User: The target is a bacterial ChrR-like cupin domain-containing protein: MSDSQSESRPRVSYVHAGEKPFVDVKAQMQGDRRISVWLKMMNLTPERAFFHTRYDPGLVLQRHSHHSHHYVFVIRGDVRFDGEHCRAGSLIELPEGASFGPIVVGESGAETIEVYFGDCRPIPADLQEWEAIKQERGITELPNPELDVPDWFGERTD

The starting nanobody, numbered sequentially along its chain, is: EVQLQESGGGLVQAGGSLRLSCAASGRISDDYRMGWFRQAPGKEREFVAEITLISGNTYYADSVKGRFTISRDNAKNTVYLQMNSLKPEDTAVYYCAALGSWFLLKDYWGQGTQVTVSS

In silico complex, binder last:
Amino acid sequence: MSDSQSESRPRVSYVHAGEKPFVDVKAQMQGDRRISVWLKMMNLTPERAFFHTRYDPGLVLQRHSHHSHHYVFVIRGDVRFDGEHCRAGSLIELPEGASFGPIVVGESGAETIEVYFGDCRPIPADLQEWEAIKQERGITELPNPELDVPDWFGERTD
Amino acid sequence: EVQLQESGGGLVQAGGSLRLSCAASGRISDDYRMGWFRQAPGKEREFVAEITLISGNTYYADSVKGRFTISRDNAKNTVYLQMNSLKPEDTAVYYCAALGSWFLLKDYWGQGTQVTVSS
């Protein structure tokens, strides 16, 4: 029944909000509270990523960079990136290799749209700074939850 | 495809010592941390100790501070947990883990090794 003469022309594709779940991708204890990052992975290929991200209130993340140029657009709440206060409507442009952070999420949390033009995997930039922040703020990182992602994803050591 | 293999578990009397080893089958990036978790019957898995691969910094759960020491052999991709002054409350399955420093990175877990501390 397949048409072996199918064209390889560009096609419009759709991903509607209800088709993808928010999945817990990182958790940590901040004091006695469990705090998480949630991703809706609306597009994920080796060449591009498009995430709808939900940050739990008060989340703190370490300074990092990426091997790709990317944008973060804040759609709800607020977040500080490297001390810069970004509220809903803010666009942050992150050139490839730019180090930014720490990330400090506001008390009501934040939601962002994040678009990567390449590898979306973060690269830690200052582990000594992160160790100091964890001690200062009482943060204990938990193991990352198991993710159902393509085999090419998540392994930088290979 | 990195696999972690624990060894060194067993039965020991209270006040005794054991040394656990965790060997990785391949290279683990220096931005990982390696460590130990444990799970007693009917309880949730809990953090025990970790060491960061890039800096060698170590962290311990309050319940084991002063009794347990984590270390690594840089040449062999092997992490050790020296457990002294063992208590019956330390009885658990101990799991080795290599944890990515960031979300969206794969974590690696061993199969676990039983430690039983008799009173």
């Amino acid at each position: 029944m397949s048409d072996s003469q199918s064209e390889s022309r560009p096609r419009v594709s759709y991903v509607h909000a209800g088709e993808k779940p928010f999945v817990d991708v990182k958790a940590q204890m901040q004091g006695d509270r469990r705090i998480s990052v949630w991703l809706k992975m609306m597009n994920l290929t080796p060449e591009r990523a498009f995430f709808h991200t939900r940050y739990d209130p008060g989340l703190v993340l370490q300074r990092h960079s990426h091997h790709s140029h990317h944008y973060v657009f804040v759609i709800r709440g607020d977040v500080r990136f490297d001390g810069e206060h970004c509220r809903a409507g803010s666009l942050i442009e992150l050139p490839e290799g730019a180090s930014f952070g720490p990330i400090v999420v506001g008390e009501s949390g934040a939601e962002t749209i994040e678009v990567y033009f390449g590898d979306c995997r973060p690269i830690p930039a200052d582990l000594q700074e992160w160790e100091a922040i964890k001690q200062e703020r009482g943060i204990t990182e938990l193991p990352n939850p198991e993710l159902d992602v393509p085999d090419w994803f998540g392994e930088r050591t290979d | 495809e990195v696999q972690l293999q624990e060894s060194g578990g067993g039965l020991v009397q209270a006040g005794g010592s054991l040394r656990l080893s965790c060997a990785a089958s391949g290279r683990i990036s220096d931005d990982y941390r390696m460590g130990w978790f444990r799970q007693a019957p009917g309880k949730e898995r809990e953090f025990v100790a970790e060491i960061t691969l890039i800096s060698g910094n170590t962290y311990y759960a309050d319940s084991v501070k002063g009794r347990f020491t984590i270390s690594r052999d840089n040449a062999k991709n092997t992490v050790y947990l020296q457990m002294n002054s063992l208590k019956p409350e330390d009885t658990a399955v101990y799991y080795c883990a290599a944890l990515g420093s960031w979300f969206l990175l794969k974590d690696y877990w061993g199969q676990g090794t039983q430690v039983t501390v008799s009173s």

Model: All structures and binding effects here are computed, not measured.

User: What does Asp31→Gln + Trp102→Asn do to the nanobody?

Model: The modelled interface holds level, so the starting design remains the current lead. In CDR1, Gln31 still touches target Pro124 but lacks the charge for aspartate's salt bridge to target Arg156. In CDR3, the smaller Asn102 gives up target Gln62 and His64 while retaining Pro122 and a backbone hydrogen bond to Asn144. These losses seem tolerable here.

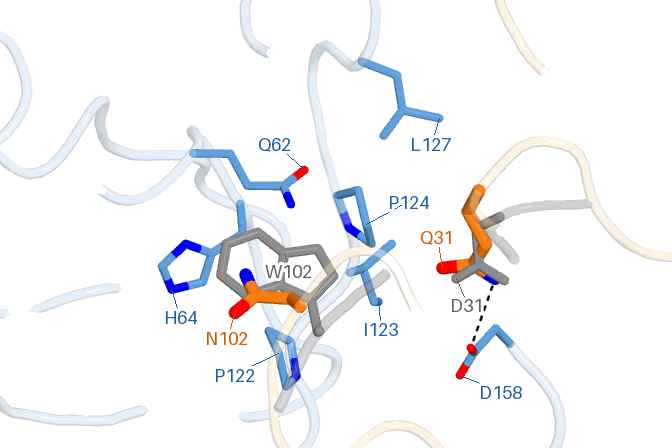
Trp102→Asn and Asp31→Gln near target Gln62, His64, Pro122 and Pro124, with old side chains gray, new ones orange and target residues blue. Dashes in these pictures mark polar contacts in a single prediction; a bond that most other predictions lack is treated as absent in the text.

User: And Asn57→Arg + Leu105→Phe?

Model: This variant underperforms in silico, with no reliable binding pose. In the current lead, CDR2's Asn57 grazes target Glu131 and CDR3's Leu105 rests against target Arg156. Both replacements are bulkier and might crowd the interface, but neither can be singled out.

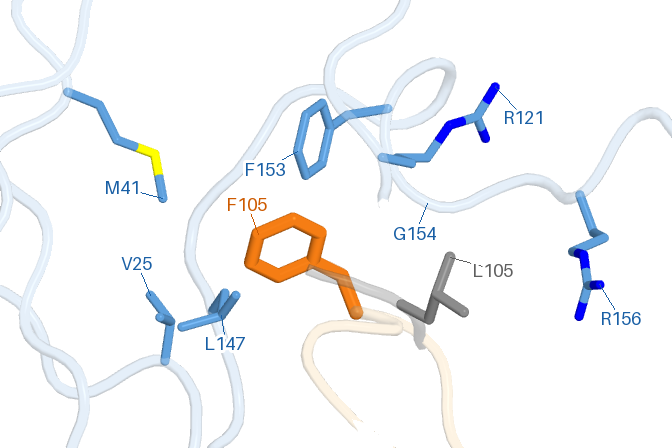
Leu105→Phe beside target Phe153, Gly154 and Arg156.

User: What about Asp107→Glu + Tyr108→Arg in CDR3?

Model: The modelled interface deteriorates, and the nanobody's placement becomes uncertain. Asp107 normally hydrogen-bonds to the backbone of target Asn144, while Tyr108 only brushes target Thr157. Glutamate's extra carbon could misplace that bond, though the arginine may also contribute.

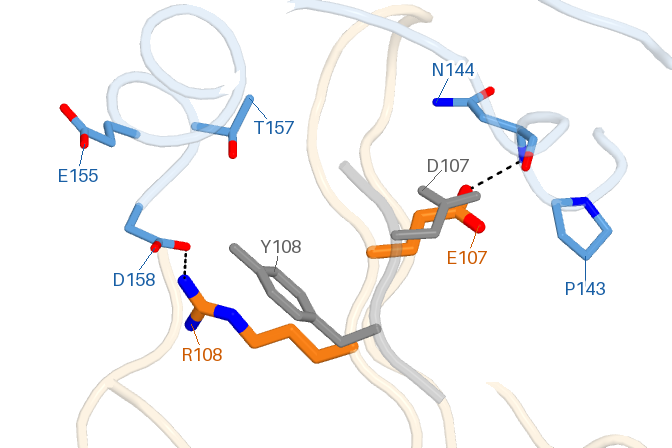
Asp107→Glu and Tyr108→Arg near target Pro143, Asn144, Glu155 and Thr157.

User: How does Asn57→Tyr + Trp102→Gly compare?

Model: It ties with the current lead in silico and is not kept. Tyr57 lies against target Glu131, which asparagine hardly reaches. Gly102 loses all of tryptophan's packing but preserves the hydrogen bond to target Asn144, which needs no side chain. The tyrosine may offset the lost packing.

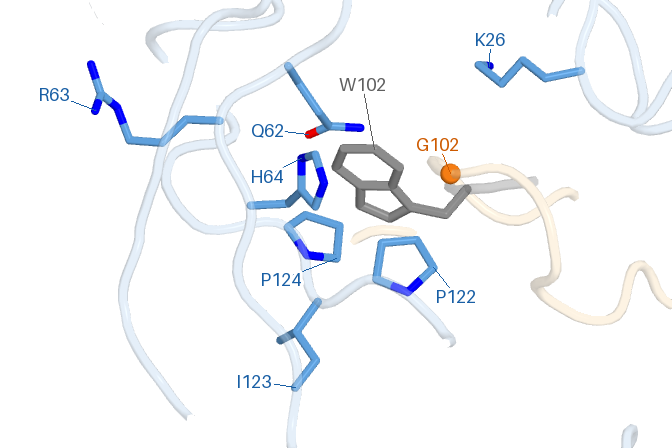
Trp102→Gly beside target Gln62, His64 and Pro122.

User: What happens with Ser29→Pro + Thr52→Ser?

Model: The modelled interface is essentially unchanged, and so the current lead stays. Pro29 in CDR1 just reaches target Arg156, where serine has no stable contact. In CDR2, Ser52 replaces threonine's packing on target Glu131 with a hydrogen bond, while binder Lys106 loses its salt bridge to target Glu155.

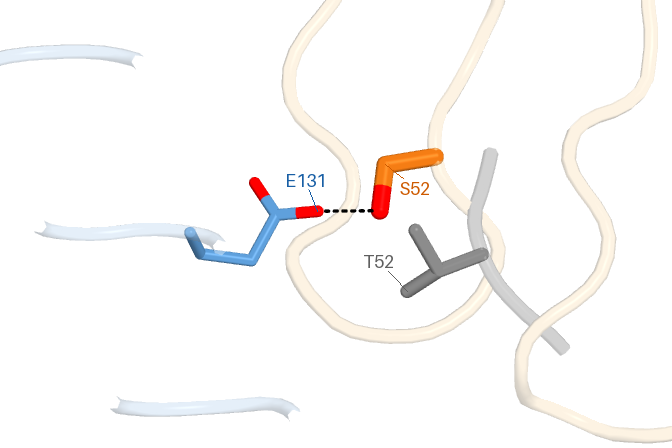
Thr52→Ser beside target Glu131.

User: And Arg33→Leu + Phe103→Lys?

Model: The pair underperforms in silico and yields no dependable pose. Leucine cannot reproduce the salt bridge from CDR1's Arg33 to target Glu141. Lysine puts a positive charge where CDR3's Phe103 meets target Val25 and the likewise positive Lys26. Either could be responsible.

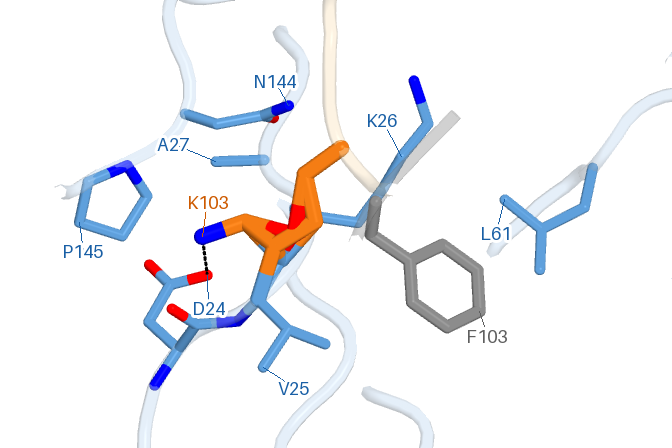
Phe103→Lys near target Asp24, Val25 and Lys26.

User: What comes of Ile54→Phe + Phe103→Gln?

Model: The modelled interface improves, making this variant the current lead. In CDR2, Phe54 extends isoleucine's contact with target Leu127 to Gln128, and neighbouring Ser55 settles against target Glu131. Gln103 retains target Val25 but releases Lys26, which now hydrogen-bonds to the backbone of binder Ser101. Wider coverage of the target helix and a better-seated CDR3 are both plausible reasons.

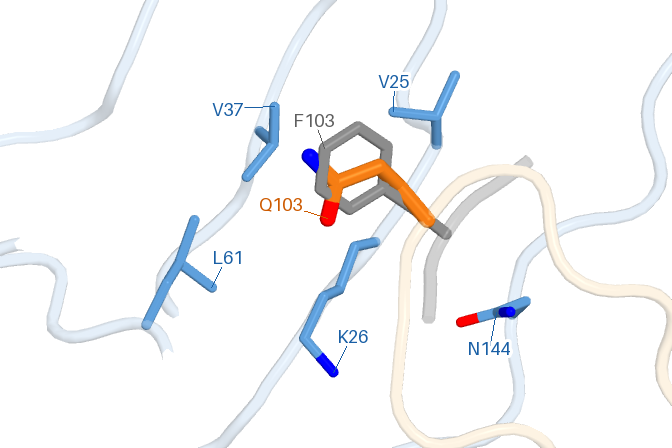
Phe103→Gln near target Val25, Lys26 and Leu61.

User: What about Ser55→Ala alone?

Model: It underperforms the current lead in silico. Both side chains sit against target Glu131, so the contacts do not explain the drop. Only the hydroxyl is removed, which suggests that a polar group suits the spot beside this carboxylate.

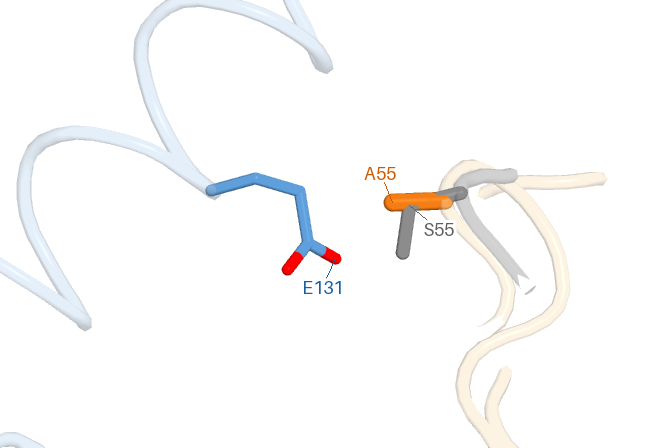
Ser55→Ala beside target Glu131.

User: How does Arg27→Tyr + Arg33→Lys in CDR1 fare?

Model: The modelled interface deteriorates, and the pose shifts. Tyr27 trades a salt bridge with target Asp158 for packing on Arg156. Lys33, though still positive, loses arginine's salt bridge and hydrogen bond to target Glu141 and merely skims Leu127. Framework Phe37 also leaves target Pro143. Arginine's reach and multiple hydrogen-bond donors may matter beyond its charge.

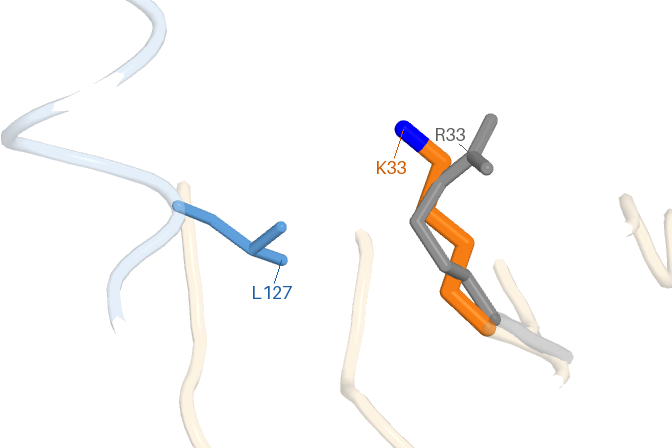
Arg33→Lys near target Leu127, with the old binder laid onto the new pose.

User: And Trp102→Phe + Leu105→Val?

Model: The modelled interface improves greatly, and both changes enter the current lead. Phe102 keeps tryptophan's contacts with target Gln62, His64, Pro122 and Pro124, dropping Leu61 and adding Ile123. Val105 retains a backbone hydrogen bond to target Asn144 and gains packing on Arg156. Smaller hydrophobic side chains may let CDR3 fit more snugly, though their shares cannot be separated.

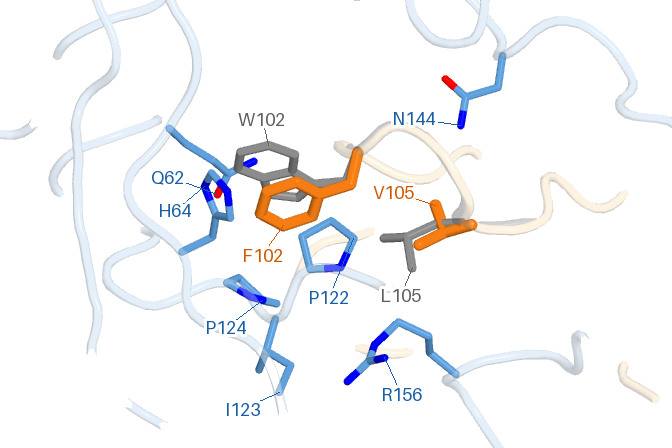
Trp102→Phe and Leu105→Val among target Gln62, His64, Pro122, Ile123, Asn144 and Arg156.

User: What does Phe54→Ile + Ser101→Gly do?

Model: In silico it underperforms. Ile54 touches target Leu127 and Glu131 but no longer Gln128. Gly101 keeps the backbone hydrogen bonds to target Lys26 and Gln62, yet lacks serine's side-chain bond to Gln62. Glycine could also loosen the loop.

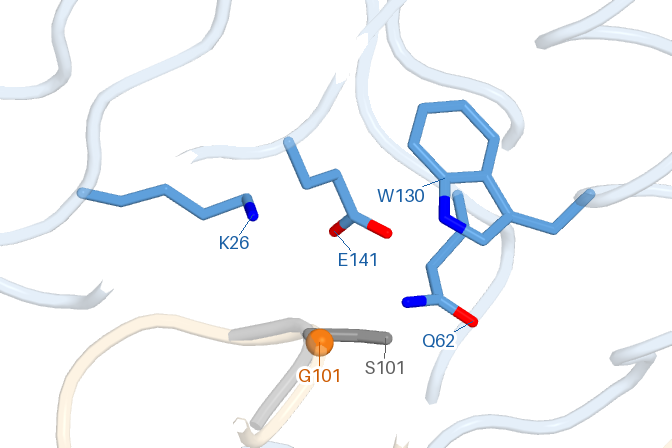
Ser101→Gly near target Lys26, Gln62, Trp130 and Glu141.

User: What about Asp31→Leu + Tyr108→His?

Model: The modelled interface deteriorates. Asp31 leans on target Pro124 and Leu127, and Tyr108 hydrogen-bonds to target Glu155, whereas neither replacement holds a lasting contact. Binder Tyr32 finds new partners on the target helix, but binder Phe102 slips off target Ile123 and Pro124, so the disturbance seems to spread.

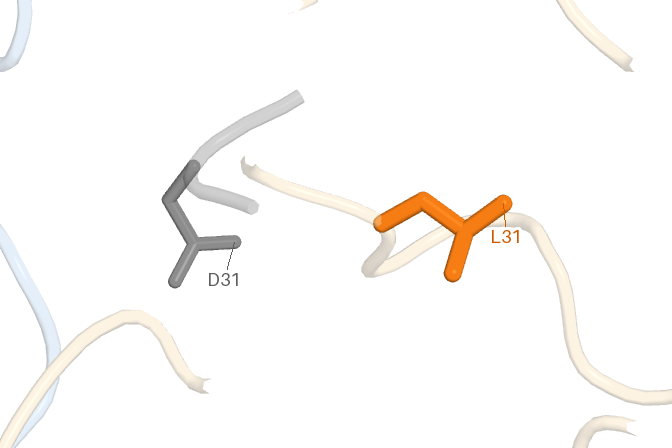
Asp31→Leu, with the old binder laid onto the new pose and no target residue close enough to draw.

User: And Ser101→Tyr + Phe102→Ser?

Model: This variant underperforms in silico by a wide margin. Tyr101 reaches target Trp130 and Glu141 but forfeits both hydrogen bonds to Gln62. Ser102 keeps only its backbone bond to target Asn144, shedding all of phenylalanine's packing. Since glycine at 102 is tolerated in an earlier pairing, the loss may also reflect bulk at 101 or the altered lead.

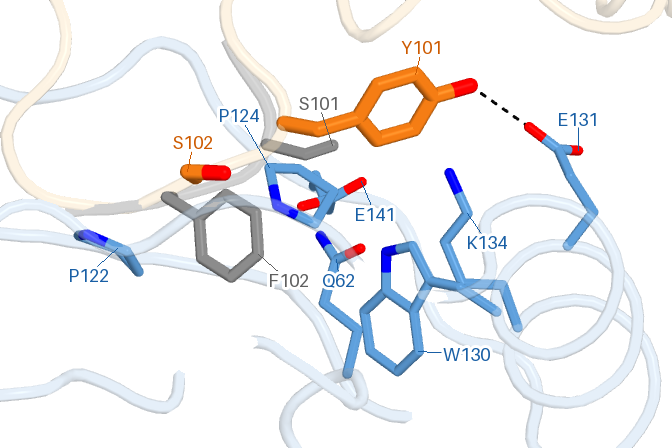
Ser101→Tyr and Phe102→Ser near target Gln62, Pro122, Trp130 and Glu141.

User: How does Arg27→Val + Leu104→Tyr + Tyr108→Arg turn out?

Model: It matches the current lead in silico without replacing it. Neither residue at 27 engages the target steadily. In CDR3, Tyr104 keeps leucine's contacts with target Leu39, Phe51 and Phe153 and adds Pro122, so this hydrophobic patch appears to accept a ring. Arg108 loses the hydrogen bond to target Glu155, perhaps cancelling a gain.

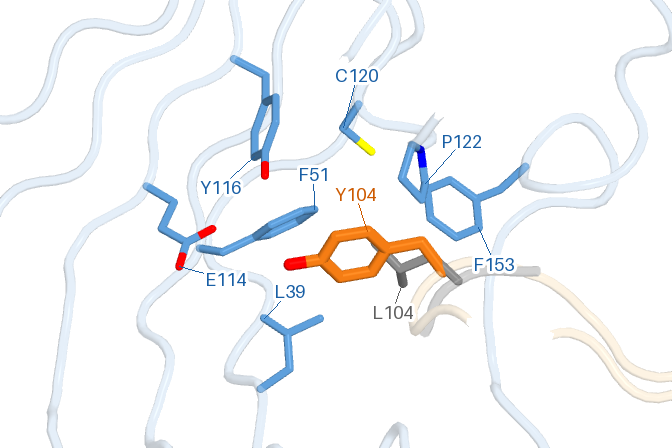
Leu104→Tyr among target Leu39, Phe51, Pro122 and Phe153.

User: What about Arg33→Ile + Phe102→Leu?

Model: Here the modelled interface deteriorates. Ile33 still touches target Glu141 but cannot make arginine's hydrogen bonds to the backbone of target Glu141 and Leu142. Leu102 preserves all of phenylalanine's contacts except target Ile123, which makes the missing arginine the likelier cause.

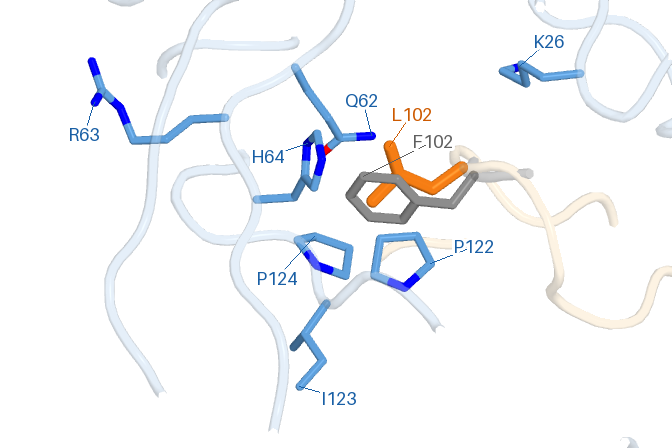
Phe102→Leu near target Gln62, His64, Pro122 and Pro124.

User: And Gly100→Ala alone, in CDR3?

Model: It outperforms the current lead in silico and takes its place. The contacts offer little explanation, since both residues only graze target Asn144. Binder Arg33 swaps its bond to target Leu142 for a salt bridge to Glu141, and binder Phe102 loses target Ile123 and Pro124. Alanine may restrict the loop to a favorable shape.

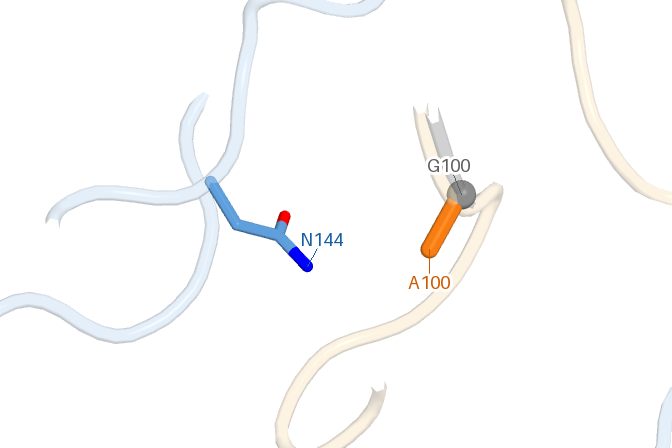
Gly100→Ala beside target Asn144.

User: What happens with Phe102→Leu + Gln103→His?

Model: The modelled interface neither gains nor loses appreciably, so neither change is kept. Leu102 adds target Ile123 and Pro124 to phenylalanine's contacts, and His103 reaches target Pro122 as well as Val25. Binder Ser101, however, loses its backbone bond to target Lys26, possibly offsetting the extra packing.

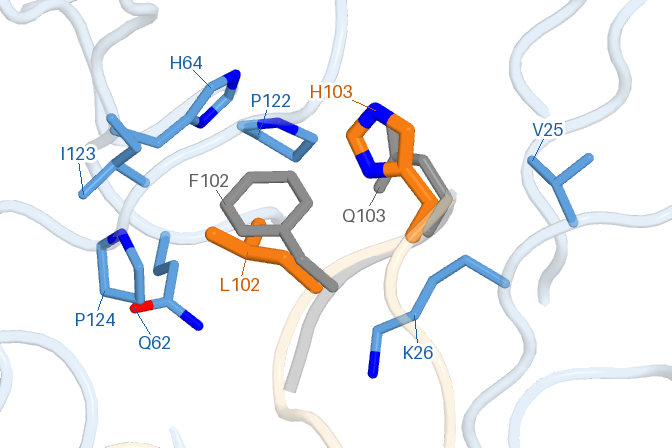
Phe102→Leu and Gln103→His near target Val25, Gln62, His64, Pro122 and Pro124.

User: And Ser29→Pro + Phe102→Leu + Asp107→Asn?

Model: This variant outperforms in silico and becomes the current lead. Pro29, like serine, barely reaches target Arg156. Leu102 again picks up target Ile123 and Pro124, while Asn107 keeps aspartate's hydrogen bond to the backbone of target Asn144 without the charge. Binder Ser101 gains hydrogen bonds to target Trp130 and Glu141, although a few backbone bonds disappear. Pro29 and Leu102 bring no gain in earlier pairings, hinting at Asn107 or the combination, but nothing isolates the cause.

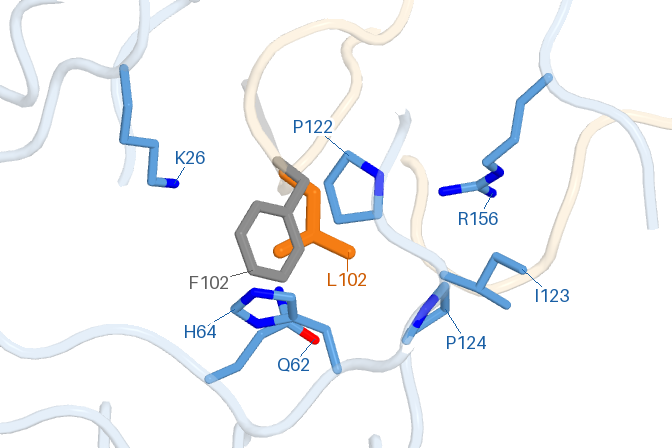
Phe102→Leu near target Gln62, His64, Pro122, Ile123 and Pro124.

User: Which design is best overall?

Model: That last variant, which far outperforms the start in silico and has a confidently predicted interface. It carries Ser29→Pro + Ile54→Phe + Gly100→Ala + Trp102→Leu + Phe103→Gln + Leu105→Val + Asp107→Asn.

Its sequence is: EVQLQESGGGLVQAGGSLRLSCAASGRIPDDYRMGWFRQAPGKEREFVAEITLFSGNTYYADSVKGRFTISRDNAKNTVYLQMNSLKPEDTAVYYCAALASLQLVKNYWGQGTQVTVSS

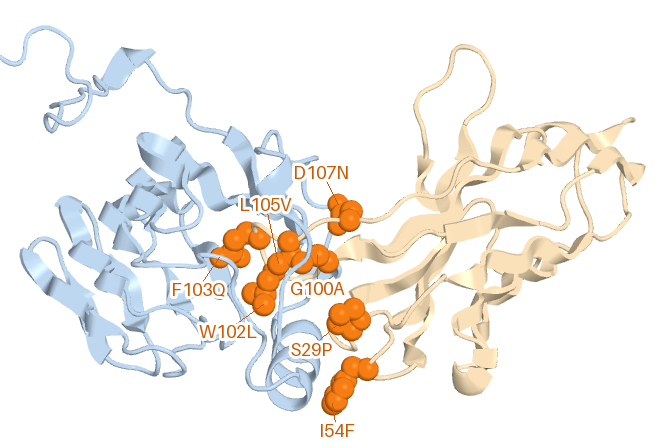
The whole final complex, with the target pale blue, the binder pale orange and side chains that differ from the start as orange spheres.

User: What does this target want from a binder?

Model: The predictions favor a CDR3 of moderately sized side chains: alanine at 100, a hydrogen-bonding serine at 101, leucine or phenylalanine at 102 against target Gln62, His64 and Pro122 to Pro124, and a neutral polar residue at 103 by target Val25. Leucine or tyrosine at 104 covers target Leu39 and Phe51, valine at 105 meets Arg156, and a short polar side chain at 107 bonds to Asn144.

Outside CDR3, they favor Arg33 facing target Glu141, an aromatic residue at 54 on the target's Leu127 helix, and Ser55 beside target Glu131. Binder Phe37 and Leu99 rest on target Pro143.

The predictions disfavor removing the hydroxyl at 55. With less certainty, because these changes come in pairs, they also argue against replacing Arg33 or Ser101, a positive charge at 103, a ring at 105 and a longer side chain at 107.